Interviewer: The target is a WXG100 family type VII secretion target from Lachnospiraceae.

Target sequence: MSLTGMNIEEVEQLLAQLHTGADNLDALTLQVNNLQGPLTDAWEGVEATAAVDYLNRLSTKMKDMSQELMKIHQWVEQTKTNYEDVAAQGASAYNA

Starting binder: MKKKKKKKKKFEDFFEIREDEIEEYEEIIEEIKKKYKKIKKYLDELNEYKKEILKLASESKSGKALKLLKELLKKINEFIKTLRKFIKK

The two are predicted to dock like this:
Amino acid sequence: MSLTGMNIEEVEQLLAQLHTGADNLDALTLQVNNLQGPLTDAWEGVEATAAVDYLNRLSTKMKDMSQELMKIHQWVEQTKTNYEDVAAQGASAYNA
Amino acid sequence: MKKKKKKKKKFEDFFEIREDEIEEYEEIIEEIKKKYKKIKKYLDELNEYKKEILKLASESKSGKALKLLKELLKKINEFIKTLRKFIKK
Repeated sequence: MSLTGMNIEEVEQLLAQLHTGADNLDALTLQVNNLQGPLTDAWEGVEATAAVDYLNRLSTKMKDMSQELMKIHQWVEQTKTNYEDVAAQGASAYNA
Repeated sequence: MKKKKKKKKKFEDFFEIREDEIEEYEEIIEEIKKKYKKIKKYLDELNEYKKEILKLASESKSGKALKLLKELLKKINEFIKTLRKFIKK
């Protein structure tokens, strides 16, 4: 059966990328949130309430996306740690 | 409660440990593939938000609102760029 898995270096690079990506997404989400007030103040016409609701939905979705990257990071990190624990357990039993 | 396995057997079963490691790597890959599908869906949603913001900008009579909408579009584009790093062509 063919393996298409990542080696440990690829997993560690992915973990770093996921963490950095989630941090960047969080910062951007906050910056979008900070635009809501000024946009509400600058918005003219009858659609101001709809535009505010639209921006709230957008920033909520952006936060969901950032949280999803962190969930992937946590899952990959935990799985990697499990692999490392199994390997270390085997070596330890052999030396005992 | 389903507690069928706690740990693999002793070290001399190293090949069995390797087989379990192989299955776990496959599981990681499958979960990453599922997350990539979700990321692609997010990119599609962000592009729809961009279209609506561009429409709002084209209809706006306020120079202050236009400036803020341009800043918003810049942040969304940076967000999309970050997400695209996790999608392979």

Designer: Every structure and outcome here comes from a prediction, and none has experimental confirmation.

Interviewer: What happens when the binder takes L to S at position 56, E to Y at position 71 and K to N at position 75?

Designer: That variant is strongly disfavored by the calculation. In the second helix, E71 rests against target L35, while K75 lies along target L28 and hydrogen-bonds to Q31. Neither replacement keeps a steady contact. In the first helix, the small, polar S56 only grazes target W43, which leucine covered. The pose shifts, and any of these losses could contribute.

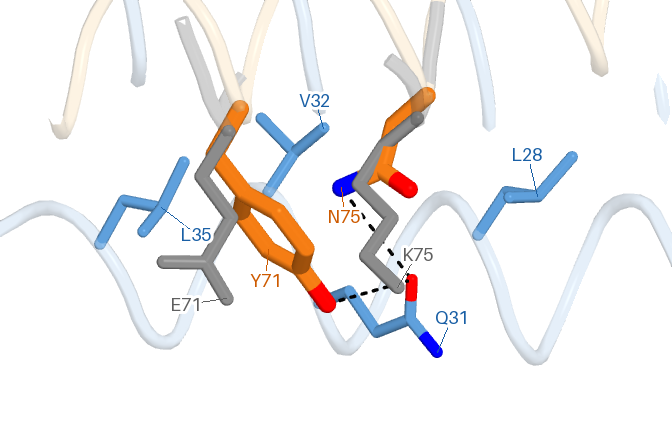
K to N at position 75 and E to Y at position 71 near target L28, Q31, V32 and L35, with old side chains gray, new ones orange and target residues blue. These views use one predicted model apiece and draw its polar contacts as dashes; the text follows the consensus of the predictions, so the two can differ.

Interviewer: How about F to W at position 11 and S to M at position 62, both in binder loops?

Designer: It is predicted to bind far worse, with no reliable placement on the target. F11 had no steady contact and S62 only brushed target A42, so the contacts don't explain the drop.

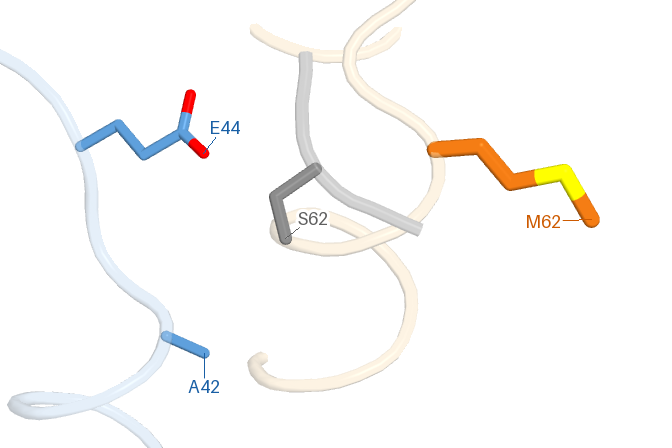
S to M at position 62, overlaid on the baseline pose near target A42 and E44.

Interviewer: And L to F at position 72 with I to R at position 76?

Designer: Far inferior by the score, and the pose is uncertain. Binder L72 sits against target V32 and L35, and binder I76 against target L58. Phenylalanine may crowd this hydrophobic patch, and arginine's charge would be costly to bury.

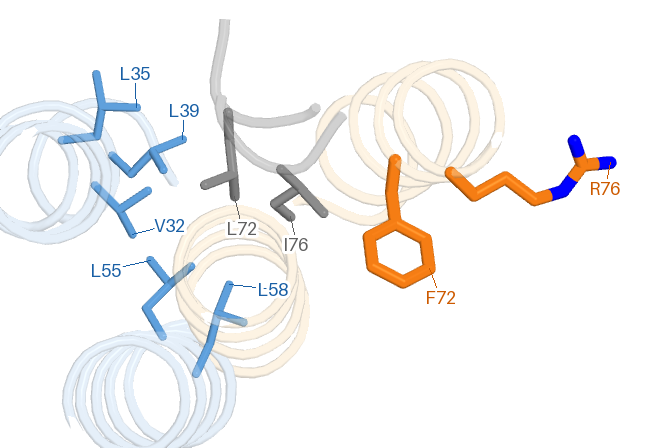
L to F at position 72 and I to R at position 76, overlaid on the baseline pose near target V32, L35, L39, L55 and L58.

Interviewer: What of E to V at position 24 and E to L at position 31?

Designer: The score is essentially unchanged, so the baseline stays. In the first helix, V24 still touches target Y83 but loses the backbone hydrogen bond, and L31 meets target W75 as glutamate did. Binder I28 also slips off Y83. Neither acidic side chain seems essential, though gains and losses could cancel.

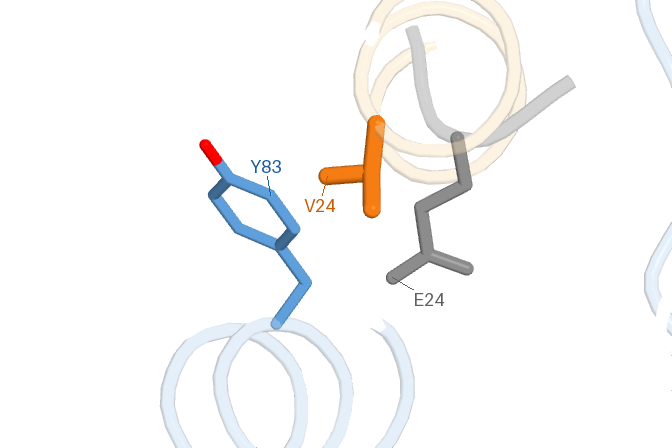
E to V at position 24 beside target Y83, with the old binder overlaid on the new pose.

Interviewer: Suppose we take E to K at position 21, S to Y at position 62 and F to E at position 86.

Designer: The calculation heavily disfavors that and finds no convincing pose. Binder E21 and S62 hardly reached the target, but F86, late in the second helix, nestles among target Q17, L18, G21 and L69. Putting a charge in this largely nonpolar site is the likeliest problem.

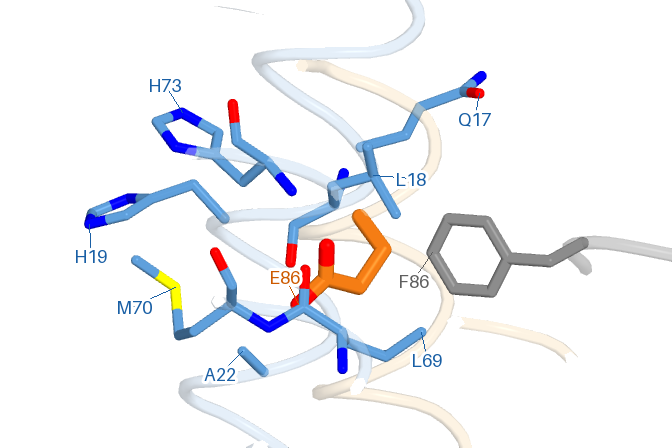
F to E at position 86, overlaid on the baseline pose near target Q17, L18, H19, A22, L69, M70 and H73.

Interviewer: What comes of E to T at position 45 and Y to I at position 49?

Designer: Predicted binding is much worse. In the first helix, T45 still touches target K61 but cannot make glutamate's salt bridge. I49 keeps target R57 and L58 while losing tyrosine's contact and backbone hydrogen bond with target Y54. Binder E52 gains a hydrogen bond to Y54, apparently too little compensation.

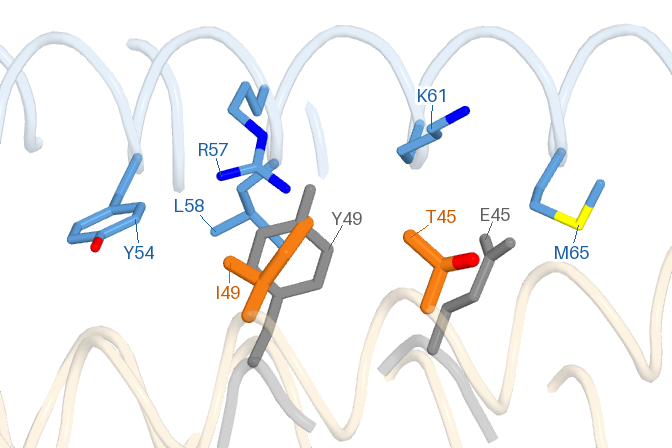
Y to I at position 49 and E to T at position 45, with target Y54, R57, L58, K61 and M65.

Interviewer: And I to L at position 39, Y to Q at position 42 and S to F at position 62?

Designer: This variant is inferior by the score. Binder Y42 lay against target M65 and E68, whereas Q42 has no steady partner. The binder adopts a different pose, with L39 on target L58 and F62 on target W75 and T79, far from its old neighbor A42. The new aromatic may encourage that rearrangement.

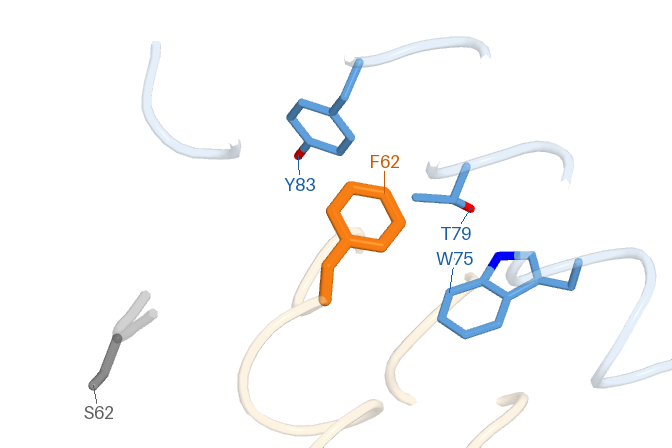
S to F at position 62 near target W75, T79 and Y83, with the old binder overlaid on the new pose.

Interviewer: What about E to A at position 45, paired with Y to I at position 49?

Designer: It is disfavored by the calculation, though less than the threonine version. Binder A45 loses target K61 entirely, and I49 again misses target Y54. Alanine suits a helix better than threonine does, which may explain the smaller penalty, as may new contacts elsewhere, including binder L72 with target L55.

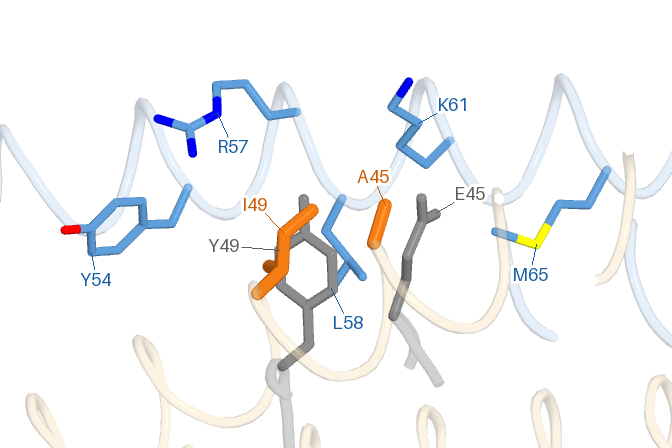
Y to I at position 49 and E to A at position 45, with target Y54, R57, L58, K61 and M65.

Interviewer: How does the binder fare with E to K at position 31, K to F at position 75 and L to K at position 83?

Designer: It is predicted to bind far worse, and its placement is unresolved. Phenylalanine cannot supply K75's hydrogen bond to target Q31, and K83 puts a charge where leucine met target L25. The charge beside target W75 also reverses, so the causes can't be separated.

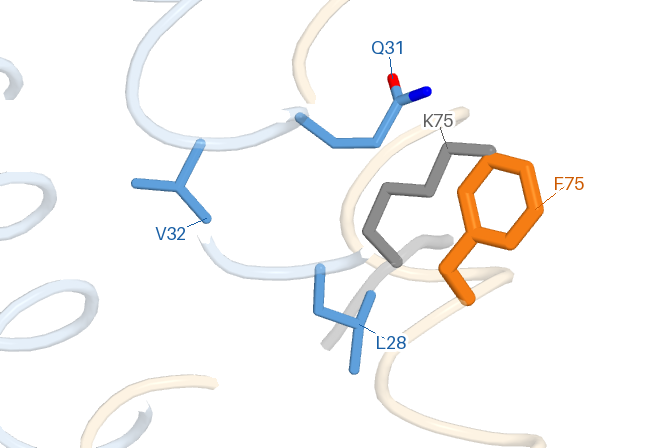
K to F at position 75, with target L28, Q31 and V32.

Interviewer: Take K to T at position 7, E to F at position 52 and F to L at position 79.

Designer: That is greatly inferior by the score, with no dependable pose. Binder K7 was a loop residue without steady contacts, and E52 touched target Y54. F79 spans target L25, L28, M62 and M65, and leucine, although hydrophobic, may be too small to fill that space.

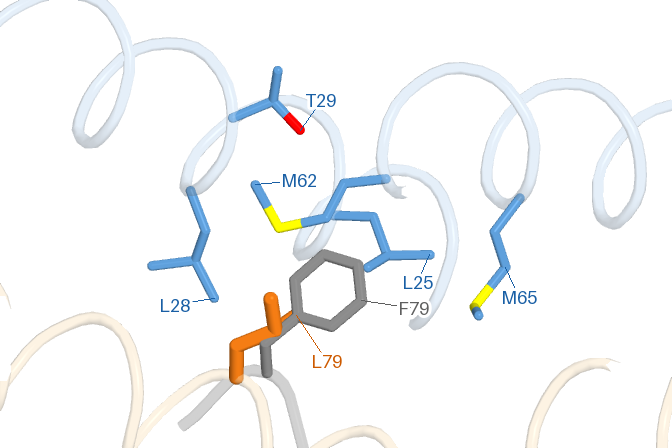
F to L at position 79, with target L25, L28, T29, M62 and M65.

Interviewer: What follows from L to R at position 68 and K to Q at position 75?

Designer: The calculation strongly disfavors it and cannot settle on a pose. Binder L68 covers target P38 and L39, a nonpolar surface probably ill suited to arginine. Glutamine can hydrogen-bond, but may lack lysine's reach across target L28 and Q31.

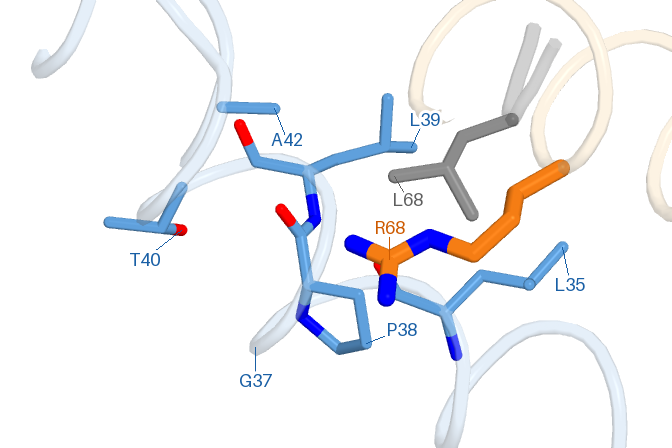
L to R at position 68, overlaid on the baseline pose near target L35, G37, P38, L39, T40 and A42.

Interviewer: And K to I at position 5, Y to S at position 42 and A to L at position 65?

Designer: This variant is predicted to bind better, and all three changes enter the baseline. Binder L65 extends alanine's contact with target A42 to W43, plausibly adding hydrophobic burial. S42 keeps target M65 but gives up E68, which binder I39 picks up as the pose shifts. Binder I32 gains target W75, while E24 and I28 loosen from target Y83. Position 5 has no steady contact either way. No single change can claim the credit.

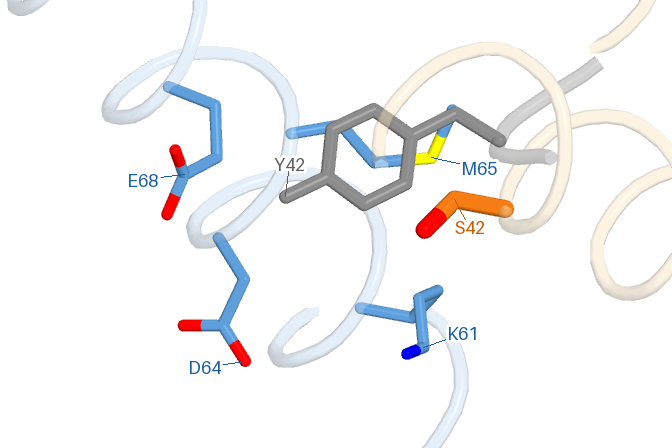
Y to S at position 42, with target K61, D64, M65 and E68.

Interviewer: From there, what do E to Q at position 31 and Y to D at position 36 do?

Designer: The result is inferior by the score. Binder Q31 still meets target W75, but D36 loses tyrosine's contact with target I72. The pose shifts, undoing the recent contacts of binder I32 and I39. A short, charged side chain seems a poor partner for isoleucine.

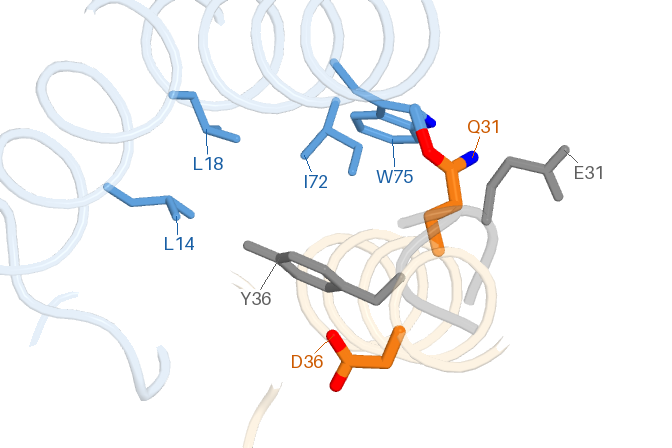
E to Q at position 31 and Y to D at position 36, with target L14, L18, I72 and W75.

Interviewer: How about L to Y at position 43, F to E at position 79 and F to Y at position 86?

Designer: Predicted binding is far worse, in a different pose. Binder E79 only skims target M65, and Y86 only skims target I72, so both phenylalanine sites are vacated. Position 43, once at the edge of target M65, now meets target N24, L25 and L28. Charge at position 79 is a likely culprit, though not isolated.

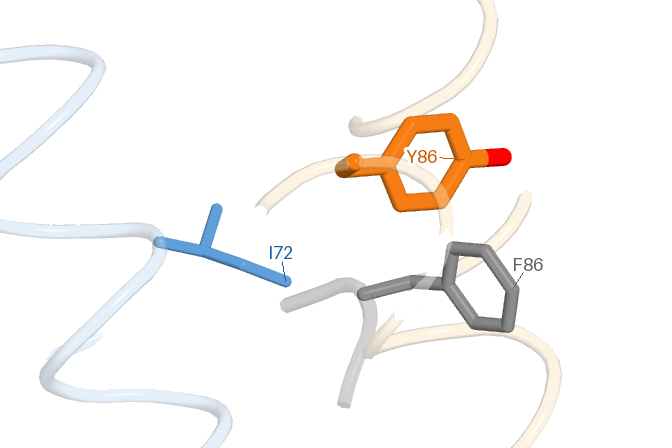
F to Y at position 86 near target I72, with the old binder overlaid on the new pose.

Interviewer: What happens with L to G at position 72, K to L at position 75 and E to G at position 78?

Designer: It is heavily disfavored by the calculation, with no trustworthy pose. In this baseline, binder L72 touches target V32, L35, L39 and L58, and binder E78 touches target L28. Glycines remove those side chains and tend to destabilize helices, while L75 cannot hydrogen-bond to target Q31 as lysine does.

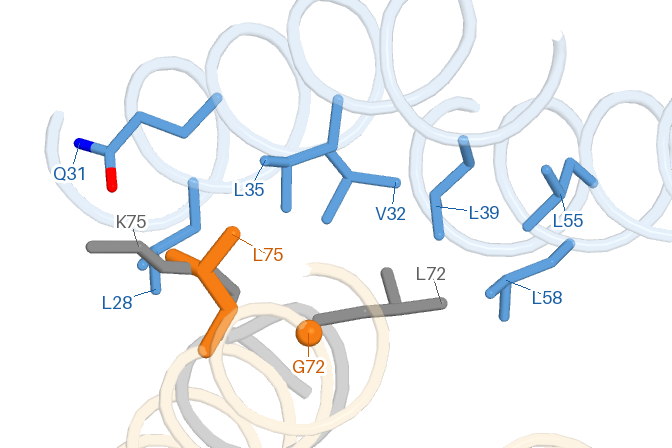
K to L at position 75 and L to G at position 72, overlaid on the baseline pose near target L28, Q31, V32, L35, L39, L55 and L58.

Interviewer: And I to L at position 28 with I to L at position 39?

Designer: That is superior by the score, and both changes join the baseline. Binder I28 only brushed the target, whereas L28 settles against target W75, Q78 and T79. Binder L39 keeps target E68 and trades L69 for M65, which binder L83 releases. Leucine branches farther from the backbone and favors helices, so both fit and stability may help. L39 also appeared in an inferior variant, so its merit alone is uncertain.

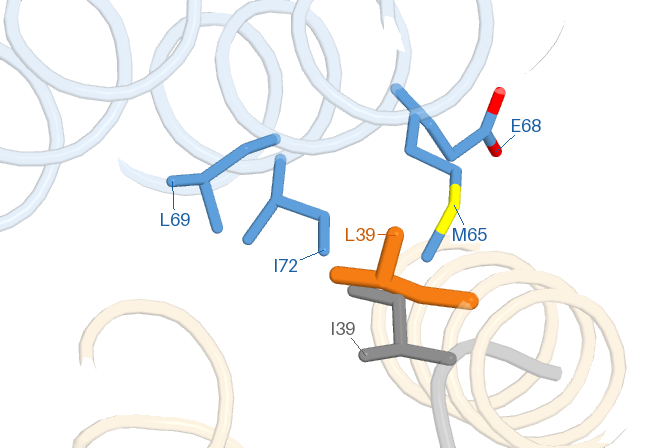
I to L at position 39, with target M65, E68, L69 and I72.

Interviewer: What about R to L at position 18, E to W at position 45 and L to W at position 46?

Designer: It is predicted to bind much worse, without a credible pose. Binder R18, in a loop, had no steady contact. W45 forfeits the salt bridge to target K61, and W46 may be too bulky where leucine met target M65.

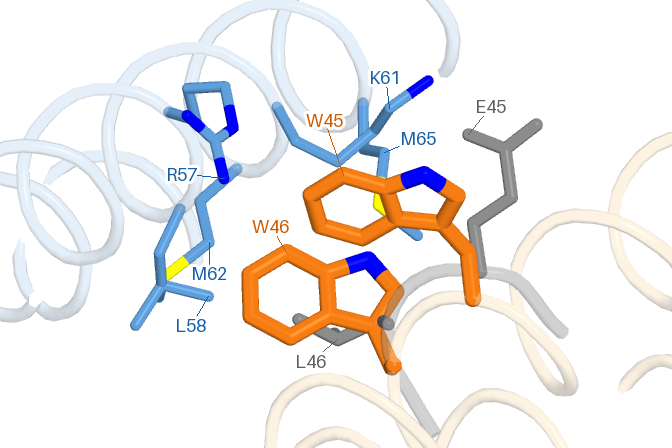
L to W at position 46 and E to W at position 45, overlaid on the baseline pose near target R57, L58, K61, M62 and M65.

Interviewer: Which design comes out best overall?

Designer: The one carrying K to I at position 5, I to L at positions 28 and 39, Y to S at position 42 and A to L at position 65. It is predicted to bind far better than the start, with a confidently modelled interface.

Final binder: MKKKIKKKKKFEDFFEIREDEIEEYEELIEEIKKKYKKLKKSLDELNEYKKEILKLASESKSGKLLKLLKELLKKINEFIKTLRKFIKK

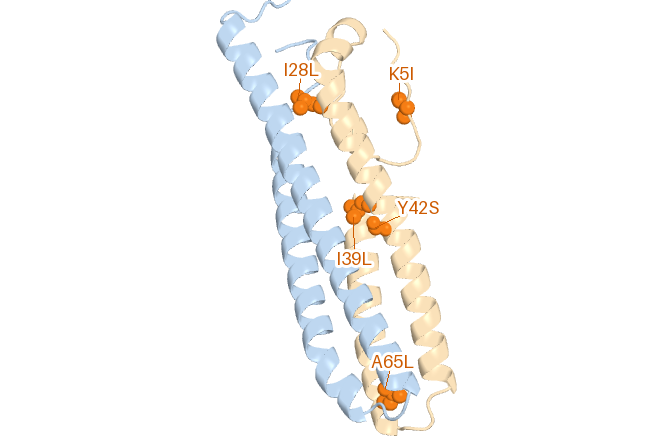
The whole final complex, with the target pale blue, the binder pale orange and side chains that differ from the start as orange spheres.

Interviewer: So what does this target want from a binder?

Designer: The predictions favor two helices presenting closely fitted hydrophobic side chains, though grouped changes leave each position's role an inference. On the binder's second helix, they favor phenylalanine at 79 and 86 for the sites around target L25 and L18, and aliphatic residues at 65, 68, 72, 76 and 83. On the first, they favor leucine at 28 by target W75, leucine at 39 and 46 by target M65, and tyrosine at 36 and 49 by target I72 and Y54.

They also favor keeping binder E45 for target K61 and binder K75 for target Q31, while positions 24 and 31 look more tolerant. They argue against charges at the hydrophobic sites, glycine in the second helix, extra bulk at 46 or 72, and large residues at loop position 62.